# Reading a nanobody interface on a NUDIX hydrolase

A tyrosine on one strand of the target, a NUDIX hydrolase from Streptomycetaceae, meets all three binding loops (CDRs) of the starting nanobody. Beside it, a tryptophan from the binder's CDR3 settles into a pocket. Every structure and outcome here comes from computation, not experiment.

Target: MSENEHEAKMARPRMAAGALFFDEADRVLLVEPSYKEYRDIPGGYVEEGESPREACVREVQEELGIAPHIGRLLVVDWAPNPGEGDKVLYLFDGGRLSADERRQIALQADELRGYDFYDADQVPDLTIPRLVRRITAGIQARTNGLTAYLEHGATPGTEA

Starting nanobody: EVQLLESGGGLVQPGGSLRLSCAASGFTSRHSIESWVRQAPGKGPEWVSGIFVRTGYTYYADSVKGRFTISRDNSKNTLYLQMNSLRAEDTAVYYCAKGVGWDSTRGDGYYRGQGTLVTVSS

Predicted structure:
């Protein structure tokens, strides 16, 4: 029995947070990062001294130039990856952006090329399958009033 | 397009030191984690260390903490790994890995180079 087994008892994941935003027709906001080929949602890593909600607020302001109300948690996603270690993602309900908020969107130009609002059925054609699962689960959680727990964008125990 | 080139690997004796470099061309997001990952023969990839580009915060796997130091030169878009007190179990191909955003996971949104071999042997 080695003491190393006791020293390595606690998980220490990085945290990241993002939000789903909608227009008045409940189409979901997707951004177009300049550095990848698929659309994404706004968000970023949680920094020292922040909660996941606080990080989400800061990242939305940096990326979109607006300060909307960030509501309740929709998704917690356990998403470790060999390229950065253990990671947990938090996805919040950003709600419907008002017409004024939508007009005020000012993208972080060196990071984002564009944005638009899409029907939920368009999302699979615009992004990668894992993000589709995460976004779809978030939309469903918003509708049913629950919070979804995912692993790599999927509900555990539903795979064949 | 992002291109990554690792360098600085070689043969060293136990207790020795090496410094790895990862030169990048193309776009770098401040919203990402950049990392060193290693793969020993016959094993899966093992994450070694990461740096959050935006803040410079660094973190390490327990197996290398205190012996390895990750750093980044933002002006040269170059990632480094200083490896001290090397052990035989550190023998592996070392890859740099650059994520493209906060929501990256395995198989998406990550770039890596061809790797550089580090052999620690008497």
């Amino acid at each position: 029995m080695s003491e190393n087994e006791h020293e390595a008892k606690m998980a220490r994941p990085r945290m990241a947070a993002g939000a789903l935003f909608f227009d008045e027709a409940d189409r979901v906001l997707l951004v177009e990062p300049s550095y990848k080929e698929y659309r994404d949602i706004p968000g970023g890593y949680v920094e020292e001294g922040e909660s996941p909600r606080e990080a989400c607020v800061r990242e939305v302001q940096e990326e979109l130039g607006i300060a909307p109300h960030i509501g309740r948690l929709l998704v917690v996603d356990w998403a470790p990856n060999p390229g950065e270690g253990d990671k947990v993602l938090y996805l919040f309900d950003g709600g419907r952006l008002s017409a004024d908020e939508r007009r005020q969107i000012a993208l972080q130009a060196d990071e984002l090329r564009g944005y638009d609002f899409y029907d939920a059925d368009q999302v699979p054609d615009l992004t990668i399958p894992r993000l589709v699962r995460r976004i779809t689960a978030g939309i469903q959680a918003r509708t049913n009033g629950l919070t979804a727990y995912l692993e790599h964008g999927a509900t555990p125990g539903t795979e064949a | 397009e992002v291109q990554l080139l690792e360098s600085g690997g070689g043969l060293v004796q136990p207790g020795g030191s090496l410094r790895l470099s990862c030169a990048a061309s193309g776009f770098t997001s401040r919203h990402s984690i950049e990392s060193w990952v290693r793969q020993a023969p016959g094993k899966g990839p093992e994450w070694v260390s990461g740096i959050f580009v935006r803040t410079g915060y660094t973190y390490y796997a327990d197996s290398v903490k205190g012996r390895f130091t990750i750093s980044r030169d933002n002006s040269k878009n170059t990632l480094y790994l200083q490896m001290n007190s090397l052990r035989a179990e550190d023998t592996a191909v070392y890859y740099c890995a650059k994520g493209v955003g906060w929501d990256s996971t395995r198989g998406d949104g990550y770039y890596r180079g061809q790797g550089t071999l580090v052999t620690v042997s008497s």

Numbering runs sequentially along each chain, without an antibody scheme. Residues belong to the binder unless marked as the target's. Each candidate mutates the working design, the best so far.

## 1. F52I

Problem: Does F52I compromise recognition of the target?

Solution: Yes, predicted recognition suffers. In CDR2, F52 rests against target Y45 and E47, whereas isoleucine finds no lasting partner. The flat ring probably supplies packing that new salt bridges from R30 cannot replace.

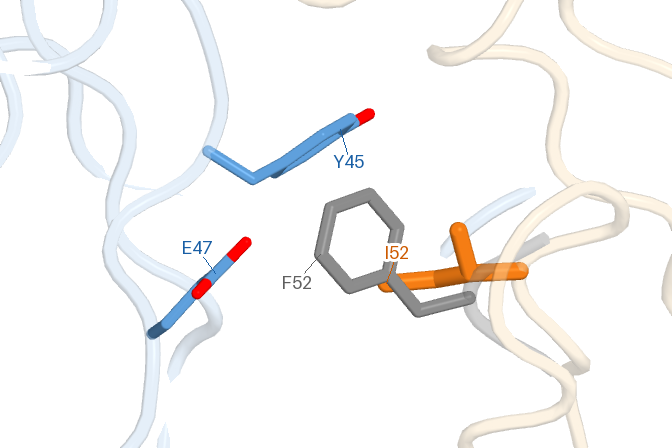
F52I beside target Y45 and E47, with the old side chain gray, the new one orange and target residues blue. Throughout, dashed lines are the polar contacts of just the one model drawn; the description keeps to bonds found in a majority of the models.

## 2. R54Y

Problem: Does R54Y weaken binding?

Solution: Yes, predicted binding falls sharply. R54 in CDR2 forms salt bridges with target E47 and E62, despite nearby target R58. The variant cannot be placed reliably, so blaming the lost positive charge is an inference.

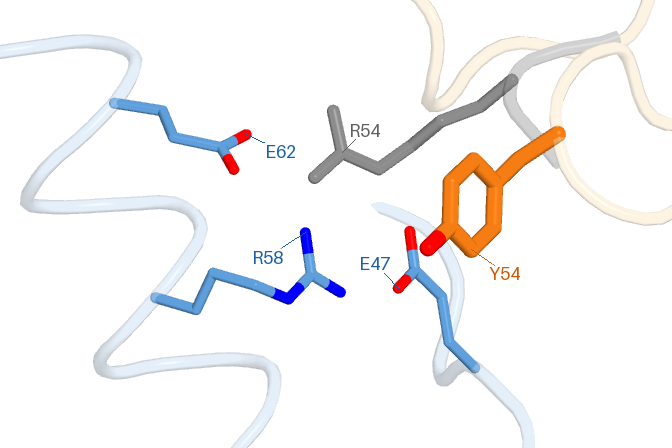
R54Y near target E47, R58 and E62.

## 3. D108Y

Problem: Will D108Y let the binder engage the target more strongly?

Solution: No, far less strongly, by prediction. D108 in CDR3 pairs with target R130, a salt bridge that tyrosine cannot form. No dependable binding arrangement emerges, and either lost charge or added bulk could be responsible.

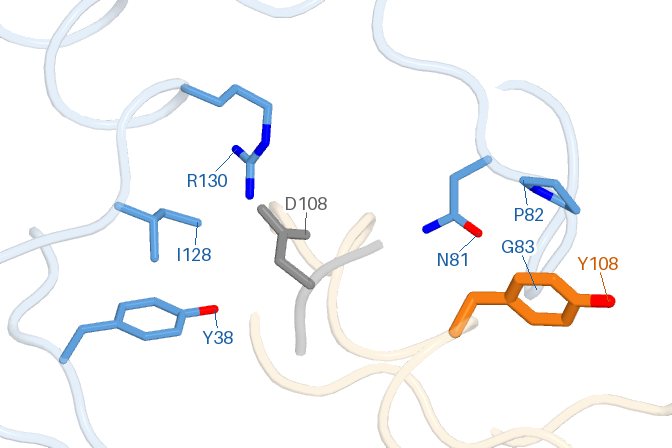
D108Y laid onto the earlier design's pose, near target N81, I128 and R130.

## 4. S32Y/S35L

Problem: For binding to the target, is S32Y/S35L an upgrade or a downgrade?

Solution: A large predicted downgrade. In CDR1, S32 has no regular partner, while S35 hydrogen-bonds to the backbone of target G83. Both replacements are larger, and leucine lacks the bonding hydroxyl. The variant's placement is uncertain, and neither mutation can be blamed alone.

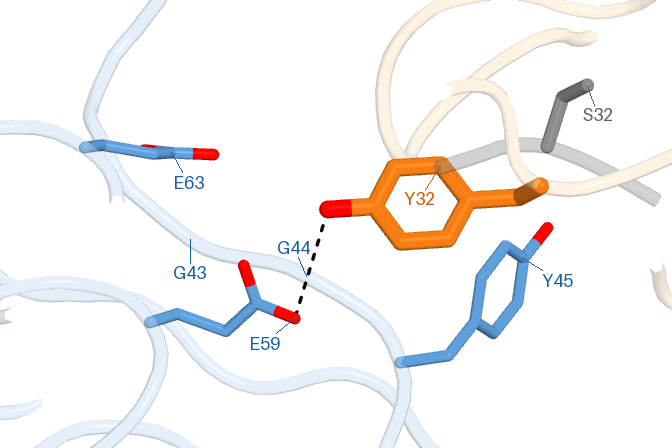
S32Y near target G43, Y45, E59 and E63.

## 5. Y110T

Problem: Does Y110T make this nanobody a weaker binder?

Solution: No, predicted binding is essentially unchanged. This CDR3 position exchanges packing against target G83 for a hydrogen bond to target N81, apparently an even trade. The working design keeps Y110.

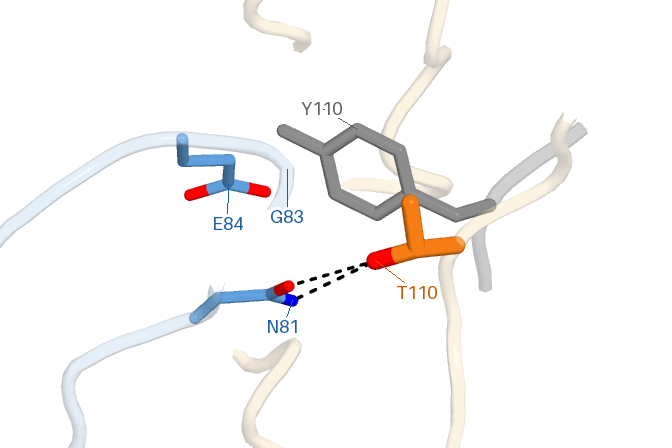
Y110T near target N81, G83 and E84.

## 6. T105G

Problem: Relative to the working design, would T105G be expected to raise or lower binding?

Solution: Raise it, most likely. T105 in CDR3 leans on target R130, while glycine only grazes target N81 and R130. The contacts do not explain the gain, though glycine may relieve crowding or let the loop bend more easily. T105G is carried forward.

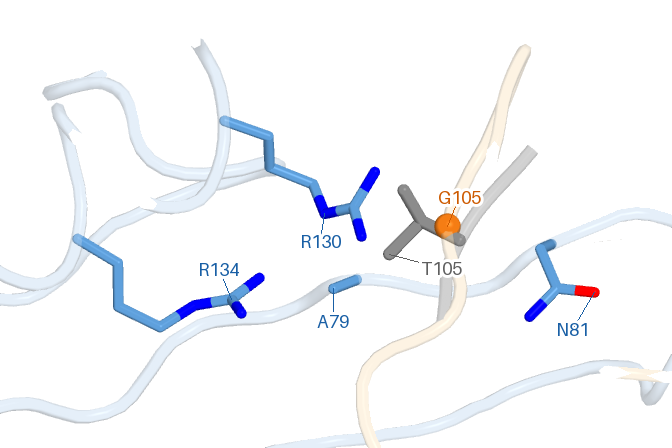
T105G near target N81, R130 and R134.

## 7. V100S

Problem: Does V100S compromise recognition of the target?

Solution: Yes, modelled recognition declines. Both side chains touch target Y35, but neighboring CDR3 contacts shift: W102 loses its packing against target Y45, and D103 switches its salt bridge from target K36 to R130. Valine's nonpolar surface may hold the loop better against the aromatic ring.

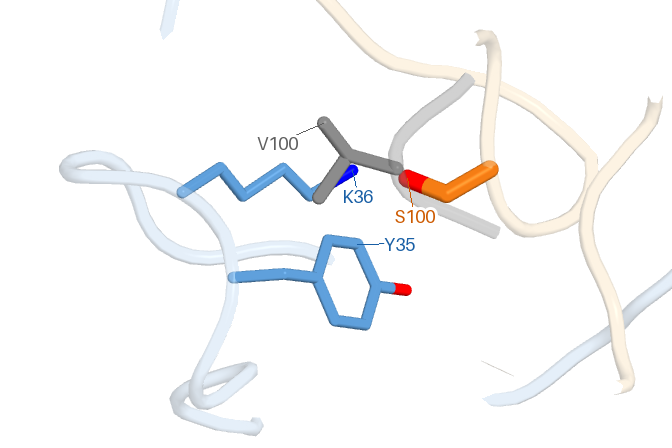
V100S near target Y35 and K36, with the old binder laid onto the new pose.

## 8. R106P

Problem: Does R106P weaken binding?

Solution: No, computed binding looks unaffected. Proline keeps this CDR3 position against target H152, adding contact with target P82 and a backbone hydrogen bond to target R130. S104 loses a hydrogen bond to target K87, perhaps offsetting those gains. R106 stays.

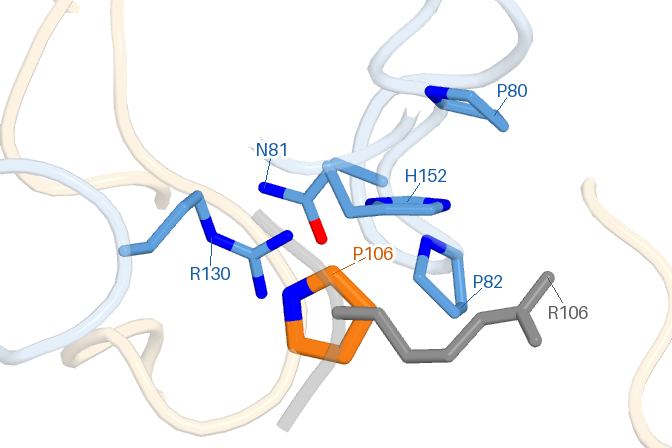
R106P near target P82, R130 and H152.

## 9. D103Y

Problem: Will D103Y let the binder engage the target more strongly?

Solution: No, weaker engagement is predicted. D103 in CDR3 forms a salt bridge with target K36 and a backbone hydrogen bond to target R130. Tyrosine instead hydrogen-bonds to target K36 and Y38, while S104 loses bonds to target N81 and K87. The ring may disturb the loop, outweighing any relief from repulsion by target D40.

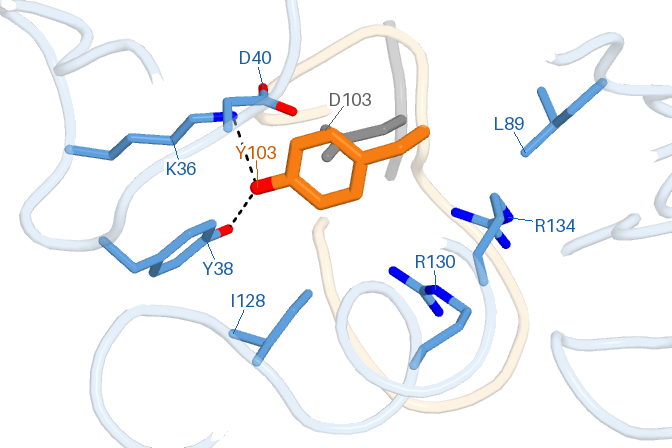
D103Y near target K36, Y38, D40 and R130.

## 10. R30K

Problem: For binding to the target, is R30K an upgrade or a downgrade?

Solution: Neither; the prediction is a sideways move. Both residues merely brush target Q108 and E111 from CDR1, so a swap that preserves charge plausibly matters little. R30 stays.

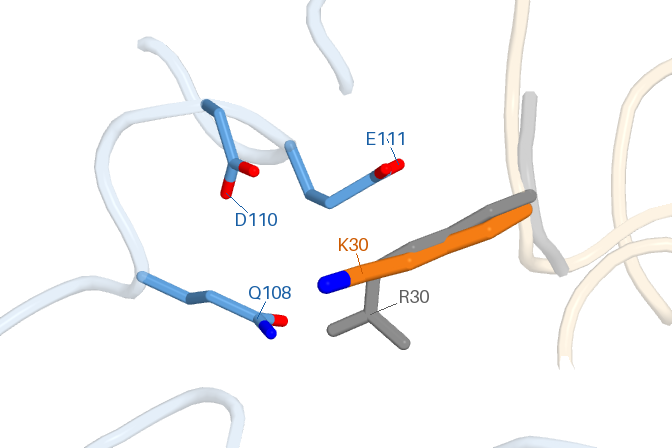
R30K near target Q108, D110 and E111.

## 11. A97V/G105R

Problem: Does A97V/G105R make this nanobody a weaker binder?

Solution: Yes, much weaker, by prediction. In CDR3, position 97 touches target G83 either way. R105 presses against target N81 and R130, which glycine only skims, bringing positive charges together. Meanwhile, D103 loses contacts with target K36, R130 and L131 and pairs with target R134. Crowding and repulsion are plausible causes, but neither mutation is tested alone.

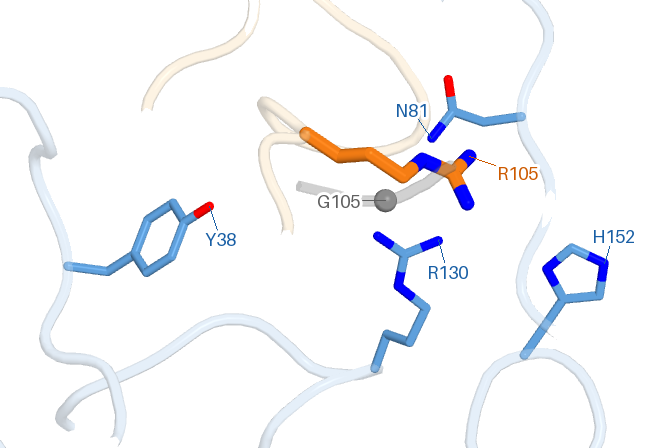
G105R near target N81 and R130, with the old binder laid onto the new pose.

## 12. S35N

Problem: Would S35N be expected to raise or lower binding?

Solution: Lower it, according to the prediction. Asparagine preserves the hydrogen bond to target G83 and adds packing there. However, framework W47 loses contact with target G85, and Y59 in CDR2 loses its bond to target E84's backbone. The larger side chain may nudge this target loop away.

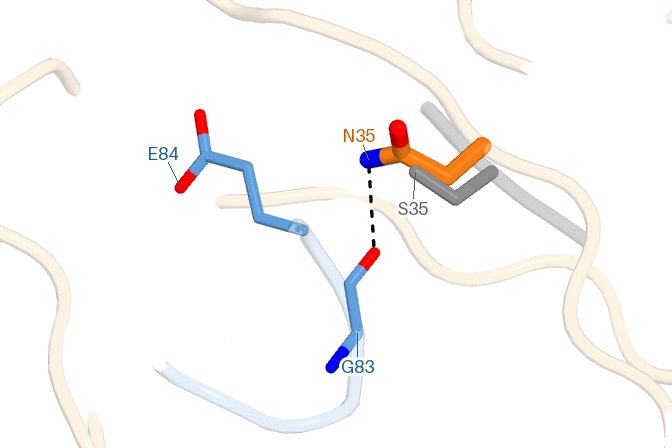
S35N beside target G83 and E84.

## 13. S35R

Problem: Does S35R compromise recognition of the target?

Solution: Yes, predicted recognition is severely compromised. Arginine also keeps the bond to target G83 and reaches target E84, but W47 parts from target E84 and G85, and H31 from target E111. Together with the asparagine and leucine candidates, this suggests that position 35 has little spare room.

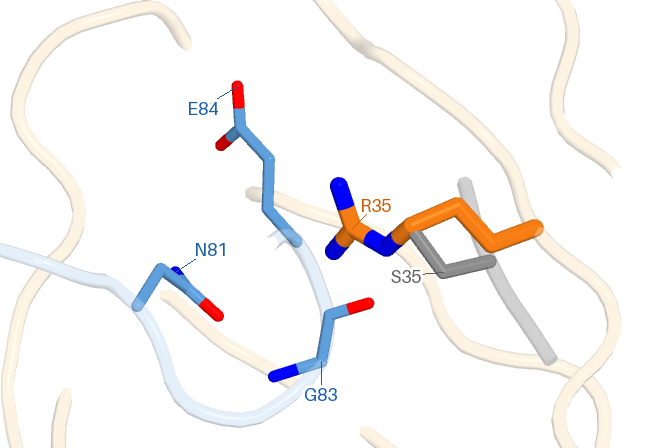
S35R beside target N81, G83 and E84.

## 14. G99I

Problem: Does G99I weaken binding?

Solution: No, it strengthens predicted binding. G99 in CDR3 makes no persistent contact, whereas isoleucine lies against target G83 and E84, probably filling a gap. Elsewhere, H31 moves from target E111 to Y45. G99I joins T105G in the working design.

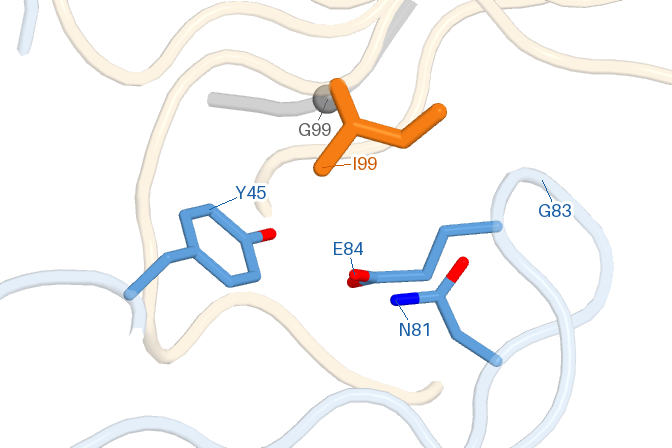
G99I near target Y45, G83 and E84.

## 15. I99V/G101E

Problem: Will I99V/G101E let the binder engage the target more strongly?

Solution: Yes, stronger engagement is predicted. Valine retains contact with target G83 but not E84. Also in CDR3, G101 hardly reaches the target, while glutamate forms a salt bridge with target K36 and a hydrogen bond to target Y38. These may outweigh repulsion from target D40, although this candidate alone cannot divide the credit. Both mutations are carried forward.

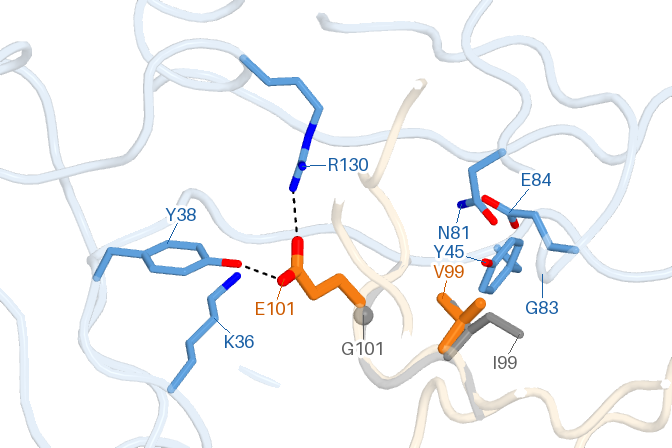
I99V/G101E near target K36, Y38, G83 and E84.

## 16. V99I

Problem: For binding to the target, is V99I an upgrade or a downgrade?

Solution: Neither; computed binding stays about level. Isoleucine keeps contact with target G83 and regains target E84 without clear benefit. Since either residue serves at position 99, the preceding gain most likely comes from G101E. V99 stays.

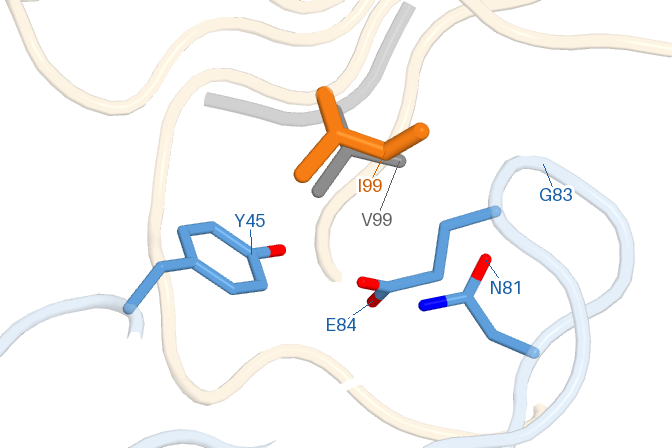
V99I near target N81, G83 and E84.

## 17. S29R

Problem: Does S29R make this nanobody a weaker binder?

Solution: Yes, it is predicted to be weaker. Arginine preserves this CDR1 position's contact with target Y35 and adds a salt bridge to target E111. Neighboring R30, however, loses the salt bridges it now makes with target E59 and E63. The new pairing may cost more than it supplies.

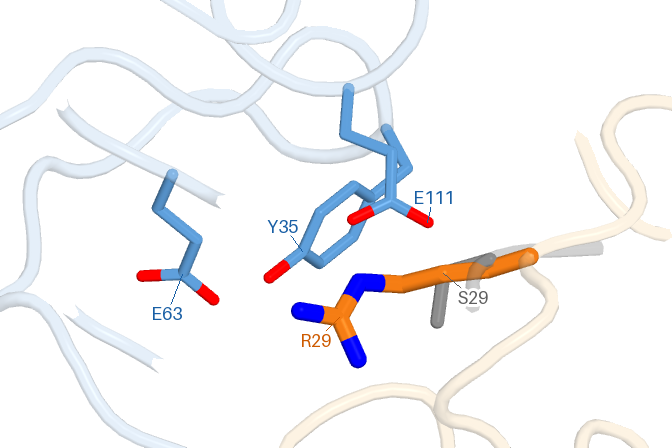
S29R near target Y35, E63 and E111.

## 18. I33V/R106P

Problem: Would I33V/R106P be expected to raise or lower binding?

Solution: Neither; predicted binding hardly changes. In CDR1, the shorter valine largely withdraws from target Y45. Proline, lacking a backbone NH, loses R106's hydrogen bond to target P80 but touches target P82 and H152. These effects may be small or may cancel. Neither mutation is kept.

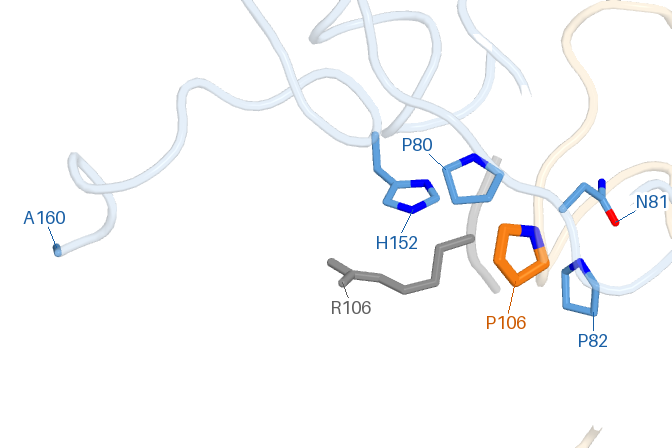
R106P near target P80, P82 and H152.

## What this target wants from a binder

The best design is candidate 15, which carries G99V/G101E/T105G relative to the start and is predicted to bind far better, with a confidently modelled interface.

Final nanobody: EVQLLESGGGLVQPGGSLRLSCAASGFTSRHSIESWVRQAPGKGPEWVSGIFVRTGYTYYADSVKGRFTISRDNSKNTLYLQMNSLRAEDTAVYYCAKVVEWDSGRGDGYYRGQGTLVTVSS

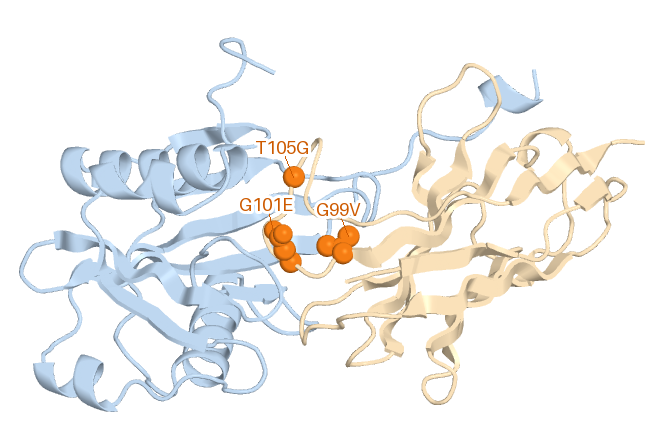
The final complex, with the target pale blue, the binder pale orange and side chains that differ from the start as orange spheres.

The predictions favor an interface built around CDR3. W102 occupies the pocket lined by target A16 to G18, I41 to Y45 and L89, although no candidate tests its replacement. Around it, they favor valine or isoleucine at 99, valine at 100 against target Y35, glutamate at 101 facing target K36 and Y38, aspartate at 103 and 108, and glycine at 105.

Outside CDR3, they favor an aromatic ring at 52 against target Y45, arginine at 54 beside target E47, and a small serine at 35 bonding to target G83. Positions 106 and 110 tolerate the replacements tried.

The predictions argue against bulk at 35, serine at 100, arginine at 29, the A97V/G105R pair, and tyrosine in place of the charges at 54, 103 or 108. They also suggest weighing each new contact against those its neighbors lose.